Side-chain substitutions in a minibinder directed against a clostridial Spo0A homolog

The target was the Stage 0 sporulation protein A homolog from Clostridia, of which the sequence shown may be one domain.

Target sequence: MENPEQNAPLVLIVEDNPANMRLVCDLLHVHGFRILRAFNALEALKIIRHNPPDLILIDISLKGMDGLSLVKLLKTNPATKNIPIIALTAHAMKQTEEDAYAAGCQGFIVKPINTRSFPSQLREFLSGKHSK

Starting minibinder sequence: QNPFAAVAELYALVYNEERGESGSDAVLRERLEDAEFIYPMMMALLKKYRAEAKRAEEAGDEERARKVRREIRELRAFIRLMAELMRRLRAALQ

The two are predicted to dock like this:
Amino acid sequence: MENPEQNAPLVLIVEDNPANMRLVCDLLHVHGFRILRAFNALEALKIIRHNPPDLILIDISLKGMDGLSLVKLLKTNPATKNIPIIALTAHAMKQTEEDAYAAGCQGFIVKPINTRSFPSQLREFLSGKHSK
Amino acid sequence: QNPFAAVAELYALVYNEERGESGSDAVLRERLEDAEFIYPMMMALLKKYRAEAKRAEEAGDEERARKVRREIRELRAFIRLMAELMRRLRAALQ
């Protein structure tokens, strides 16, 4: 019998760097999130088809992939367009933030993440309290 | 670079898996279902890009228009690859 009492938010993390992936996964796991991991855009699309998450974190500087193109694809499909998408980036330029929101992201977080506030930031996006 | 670049990798992986052993049909069918999930998203995005290019051209925004036209060319190339992949998968599953 599967674990039926698991009601924790399901978060998909799209990140091609294994160390960065592990850091985010470990942090969110200790804070009560369930995690799906994708190391590229194709893997992310396959995972979303089989197990739609409650929120998606996308590193928009993914190697070999434009994370904003992935966002744009997800926002074209009624089955996925309502899933909140939060952009992660090492680049804090105003144009990068504007591009993320124009693609359909609901949030934008500059790395390195603040380990004390990051889990609560995600819960705010999940609850819909965080302003656009 | 973007999810469209990964389509070429998917094509190569599926081609190699068609030559695989037991479980081949189940794997091929799953790949076909993945492609059938992604393909309409690509077509919808192409429609949005064409509208965006037209608006940029009408506004005289040459930089944006050039950028969007490049995205259209790249997306069309991947749409063709995805359509060919789906055709091959359907043939292999007959």
């Amino acid at each position: 019998m599967e674990n039926p009492e698991q009601n924790a938010p399901l978060v998909l993390i799209v990140e091609d760097n294994p160390a960065n992936m592990r850091l985010v996964c470990d942090l969110l796991h200790v804070h009560g999130f369930r995690i799906l991991r994708a190391f590229n855009a194709l893997e992310a699309l396959k995972i979303i088809r089989h197990n739609p998450p409650d929120l998606i974190l996308i590193d928009i500087s993914l190697k070999g992939m434009d994370g904003l193109s992935l966002v744009k694809l997800l926002k074209t499909n009624p089955a996925t367009k309502n899933i909140p998408i939060i952009a992660l980036t090492a680049h804090a330029m105003k144009q990068t933030e504007e591009d993320a929101y124009a693609a359909g992201c609901q949030g934008f977080i500059v790395k390195p993440i603040n380990t004390r506030s990051f889990p609560s930031q995600l819960r705010e996006f999940l609850s819909g309290k965080h302003s656009k | 670079q973007n999810p469209f670049a990964a389509v070429a990798e998917l094509y190569a992986l599926v081609y190699n898996e068609e030559r695989g052993e037991s479980g081949s049909d189940a794997v091929l069918r799953e790949r076909l279902e993945d492609a059938e999930f992604i393909y309409p998203m690509m077509m919808a995005l192409l429609k949005k890009y064409r509208a965006e290019a037209k608006r940029a051209e009408e506004a005289g925004d040459e930089e944006r228009a050039r950028k969007v036209r490049r995205e259209i060319r790249e997306l069309r190339a991947f749409i063709r690859l995805m359509a060919e992949l789906m055709r091959r998968l359907r043939a292999a599953l007959q």

All structures and effects on binding described here were predicted by computer modelling, and none was measured.

The first step, A6->M + E71->R, scored far below the starting design, which served as the initial reference. A6, in the binder's first helix, had made no consistent contact with the target, and E71, in the third helix, had only grazed target K72. The variant could not be placed on the target with confidence. A bulkier residue at position 6 or a positive charge near K72 might have been responsible, but the two could not be separated.

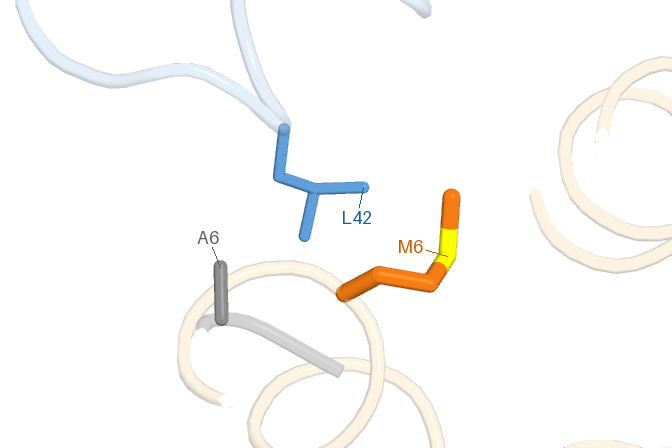
A6->M near target L42, with the variant laid onto the earlier design's pose, the old side chain in gray, the new one in orange and target residues in blue. Throughout, dashed lines are the polar contacts of just the one model drawn; the discussion ignores those that don't recur across predictions.

The substitution P3->M was predicted to boost binding. Near the start of the first helix, the proline had lain loosely against target M65, D66 and S69. Methionine packed against target M65 and L73, while the neighbouring binder F4 gave up its contact with L73. A long, flexible, nonpolar side chain probably reached this hydrophobic surface more effectively than the compact proline ring. The variant became the reference.

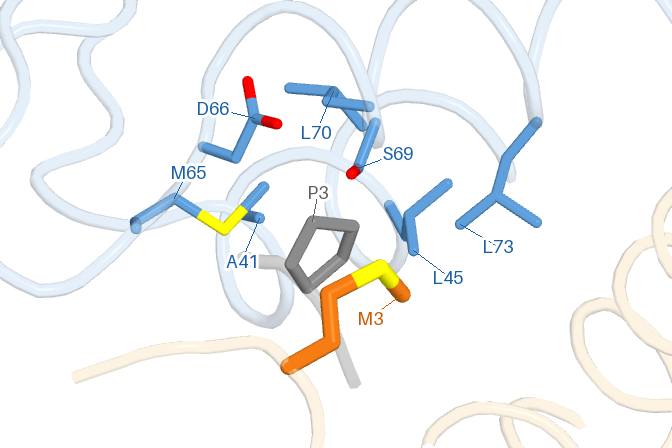
P3->M, with target A41, L45, M65, D66, S69, L70 and L73.

With A6->L + L13->Q, both in the first helix, the modelled interface improved. In the reference, A6 now touched target L42, and leucine extended this packing to target L45 and M65. L13 had found no stable partner, whereas glutamine formed a hydrogen bond to target K46. Binder A5 also settled against target G64 and M65, and binder E9 against target L42, although binder L45 lost contact with target L73. Each substitution suited its surroundings, one covering nonpolar surface and the other offering an amide to a lysine, but their shares of the gain were unresolved. Both were carried forward.

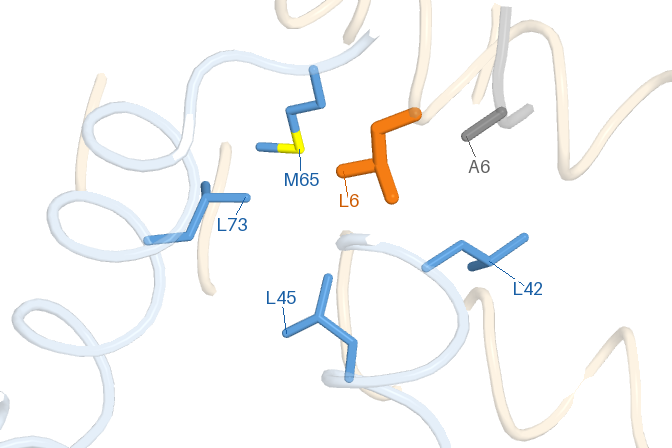
A6->L, with target L42, L45, M65 and L73.

F37->N came out far behind the reference in the prediction. The phenylalanine, in the binder's second helix, had rested on target L45 and R49, and with asparagine no reliable bound arrangement emerged. An aromatic ring can cover both a leucine and the hydrocarbon portion of an arginine, which a short polar amide presumably could not do.

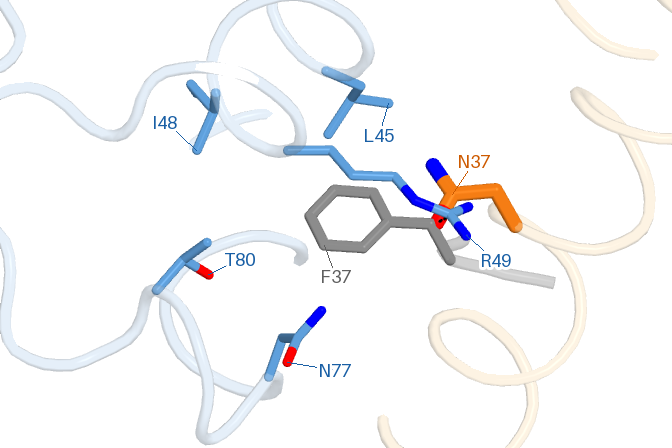
F37->N, with target L45, I48, R49, N77 and T80.

The next step, D34->E, was predicted to diminish binding. From the second helix, the aspartate had packed against target K46 and formed a salt bridge with target R49. Glutamate kept the packing but paired its charge with K46 instead, and the contacts of binder A5 with target M65 and binder F37 with target L45 disappeared. Since the charge was unchanged, the extra methylene group appeared to matter, perhaps by directing the carboxylate away from R49. D34 was retained.

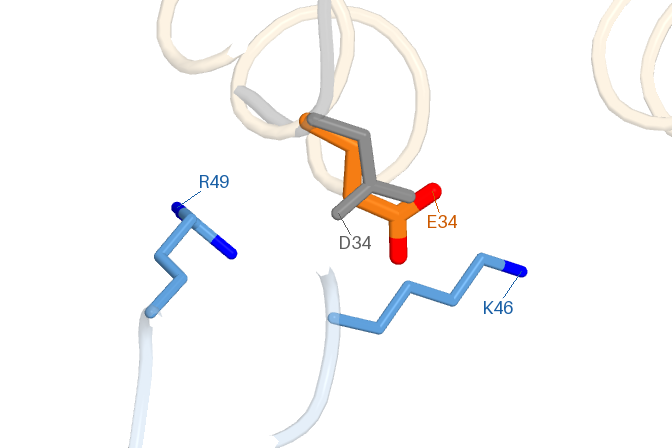
D34->E, with target K46 and R49.

The modelled interface deteriorated sharply with E9->F. Phenylalanine lay against target L42 from the first helix, as glutamate had, but the surrounding polar network changed. Binder Q13 lost its hydrogen bond to target K46, binder E30 and E33 lost their salt bridges to target R49, and E30 paired with K46 instead. The ring may have shifted the binder enough to disturb these interactions, so a nearby leucine was no guarantee that a more hydrophobic residue would help.

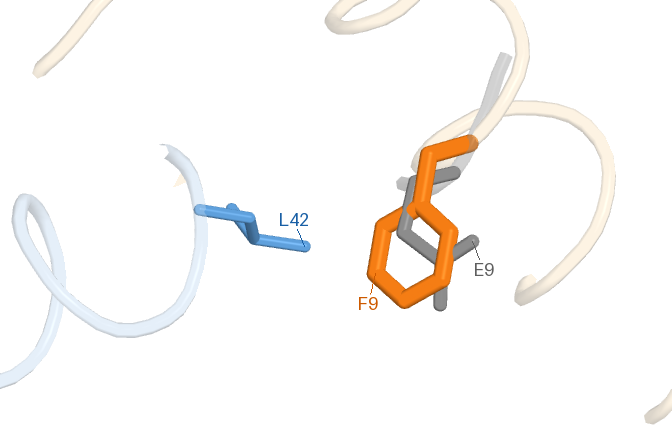
E9->F, with target L42.

A44->F scored well below the reference. Both the old and the new side chain at this second-helix position packed against target T76, so the ring found no additional partner, while binder A5 lost contact with target M65. The contacts did not fully account for so large a decline, although there may have been room here only for a small residue.

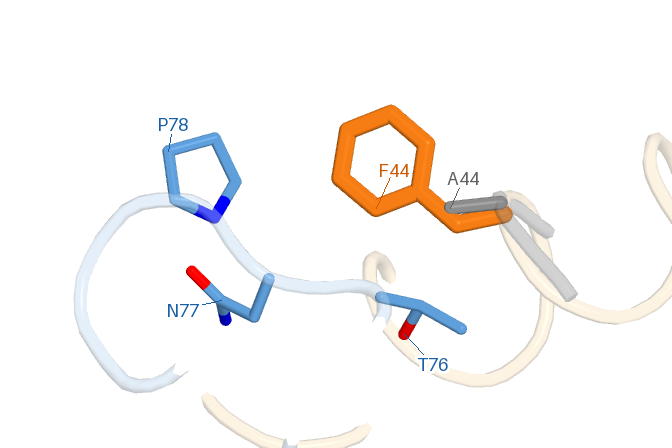
A44->F, with target T76, N77 and P78.

Together, M3->I + E33->V were predicted to diminish binding greatly. Where methionine had packed against target L73, the shorter, branched isoleucine only brushed S69 and L73. In the second helix, valine lay against target R49 but could not make the salt bridge that E33 had formed. Either the shorter reach at position 3 or the altered chemistry at position 33 could have contributed, and neither substitution was kept.

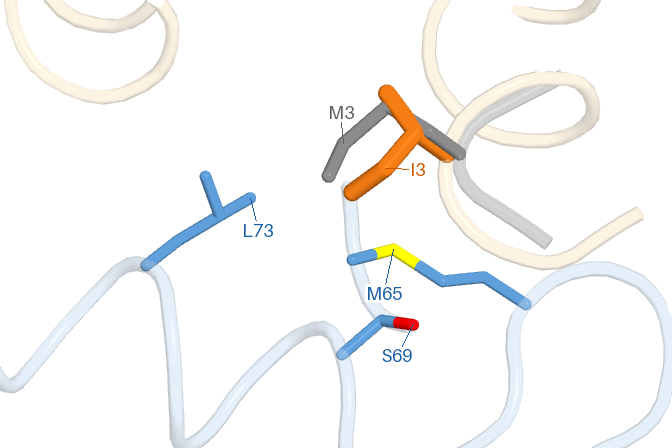
M3->I, with target M65, S69 and L73.

Q13->M fell far behind in the prediction. The hydrogen bond to target K46 vanished, methionine made no lasting contact in its place, and binder A5 drew away from target G64 and M65. Like the original leucine, methionine offered little to a lysine's charged amino group. This suggested that the glutamine amide helped to hold the first helix in position, and Q13 remained.

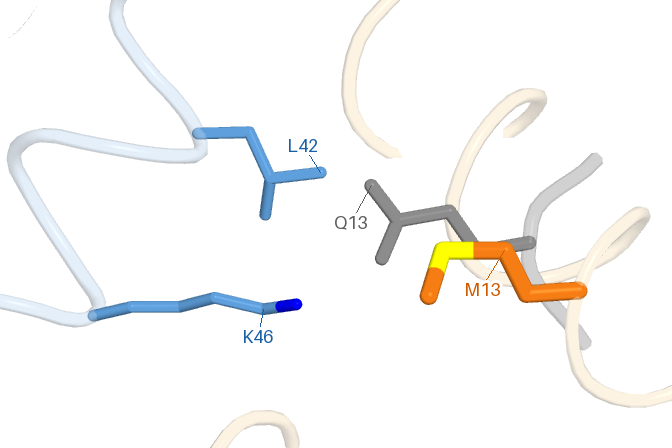
Q13->M, with target L42 and K46.

F37->D also scored far below the reference. The ring's packing on target L45 and R49 was removed, and the model again settled on no dependable complex. Aspartate could in principle have paired with R49, but it fared poorly just as asparagine had. The two results pointed to a need for nonpolar bulk at position 37 that a complementary charge did not meet.

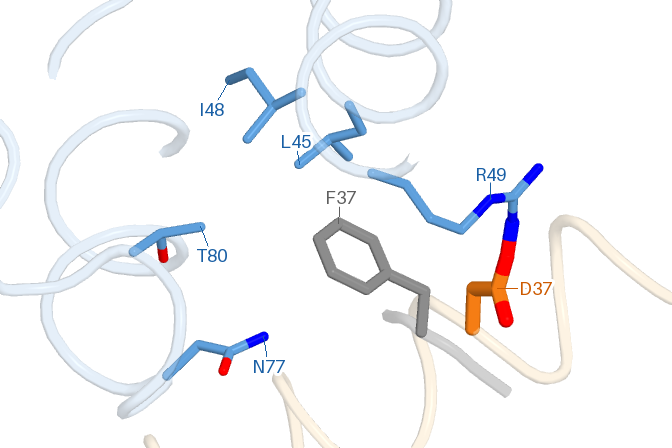
F37->D, with target L45, I48, R49, N77 and T80.

E33->G came out ahead in the prediction. The salt bridge from position 33 to target R49 was lost, and glycine hardly met the arginine. However, binder E30 gained a backbone hydrogen bond with R49 and binder F37 extended its packing to target I48, while binder A5 lost contact with target M65. Removing the side chain may have let the second helix sit closer to the target, with E30 and D34 still supplying negative charge to R49. The result also made loss of this salt bridge alone an unlikely explanation for the earlier decline with M3->I + E33->V. The glycine variant became the reference.

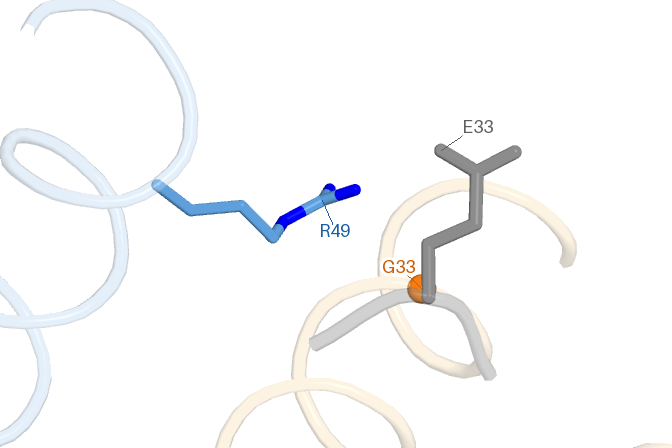
E33->G, with target R49.

With M41->L, the modelled interface deteriorated markedly. Methionine had stretched from the second helix across target L45, L73 and N77, whereas leucine reached only the latter two. Binder L10 also lost contact with target L42, and binder L45 with target K72, and a new backbone hydrogen bond between binder G33 and target R49 did not compensate. The site seemed to depend on the length and flexibility of methionine as well as on its hydrophobicity.

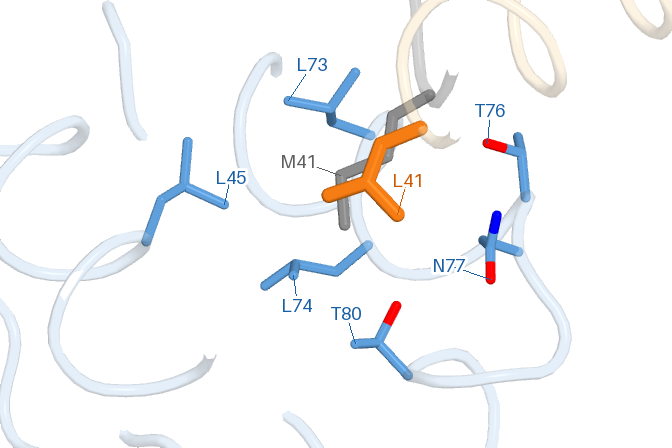
M41->L, with target L45, L73, L74, T76, N77 and T80.

The combination M41->L + M42->I likewise ranked far below the reference. Binder M42 had only skimmed target L73, beside the extensive packing of M41, yet the double variant yielded no confident placement on the target. Isoleucine thus failed to rescue the leucine substitution, although its own effect could not be read from this pair.

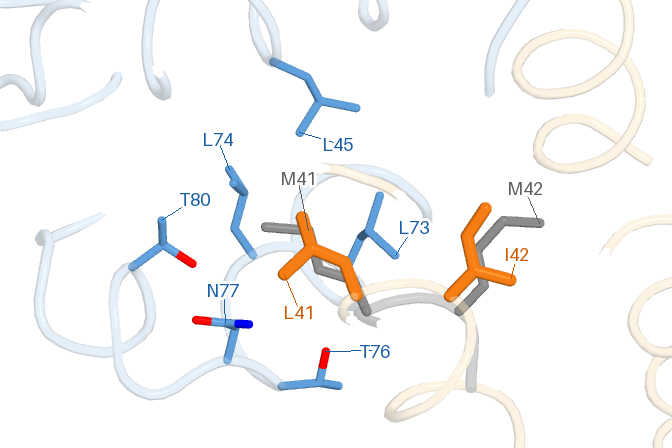
M41->L + M42->I, with target L45, L73, L74, T76, N77 and T80.

D34->T + P40->A, both in the second helix, were predicted to diminish binding substantially. Threonine still packed against target K46 but had no charge with which to bridge to target R49. Neither proline nor alanine at position 40 contacted the target consistently. New packing appeared between binder L6, E30 and M41 and target A41, H50 and L74, respectively, while binder F37 left target I48. The decline agreed with the loss of the R49 salt bridge seen for D34->E, but removing a proline could also have altered the shape of the helix.

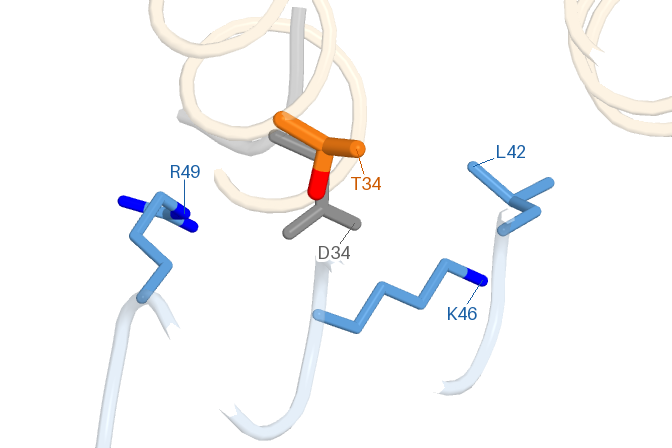
D34->T, with target L42, K46 and R49.

On its own, M42->I came out far behind in the prediction. Isoleucine made the same marginal contact with target L73 as methionine, so the contacts did not explain the result. A side chain branched close to the backbone may have disturbed the second helix or its packing within the binder.

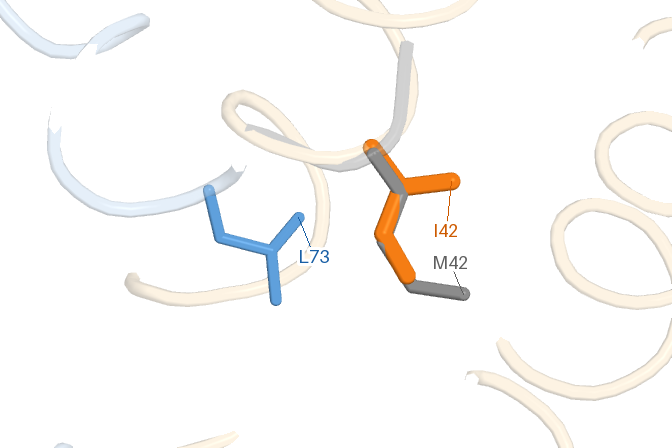
M42->I, with target L73.

V14->L + M43->L scored much lower than the reference. Neither original residue had touched the target steadily. L14, in the first helix, now packed against target L42, while L43, in the second, remained out of contact. Binder L6 moved from target L42 and L45 to S69, binder M3 gained contacts with target S69 and K72, and binder Q13 lost its hydrogen bond to target K46. The first helix appeared to have slid across the surface, trading established interactions for less useful ones, though neither substitution could be singled out as the cause.

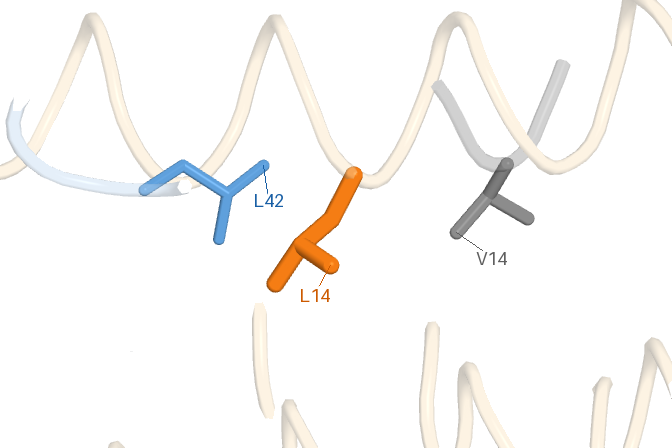
V14->L near target L42, with the old binder laid onto the new pose.

The best design overall carried P3->M + A6->L + L13->Q + E33->G. It scored far above the starting design, and its interface was predicted with confidence.

Final minibinder sequence: QNMFALVAELYAQVYNEERGESGSDAVLRERLGDAEFIYPMMMALLKKYRAEAKRAEEAGDEERARKVRREIRELRAFIRLMAELMRRLRAALQ

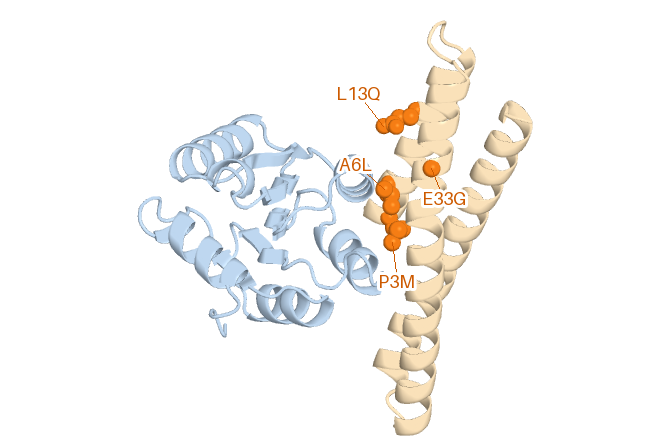
The whole final complex, with the target in pale blue, the binder in pale orange and the side chains that differ from the start as orange spheres.

Taken together, the predictions favored a binder whose first two helices covered the nonpolar surface formed by target L42, L45, I48 and L73. In the first helix, this meant a long, flexible methionine at position 3 against L73, with leucines at positions 6 and 10 against L42 and the former also reaching target L45. In the second, it meant an aromatic ring at position 37 across target L45, I48 and R49, and an unbranched methionine at position 41 spanning target L45, L73 and N77. Binder I38 added packing on target L45, and binder L45 on target K72 and T76, although neither was varied.

At the target's basic edge, the predictions favored precisely placed polar groups: glutamine at binder position 13 for K46, and the short aspartate at position 34 for R49, supported by binder E30 against R49 and H50. Small residues were preferred at binder positions 33 and 44. The changes to avoid were short polar residues at position 37, aromatic rings at 9 and 44, leucine at 41, isoleucine at 42, and replacements that broke the Q13 hydrogen bond or the D34 salt bridge to R49.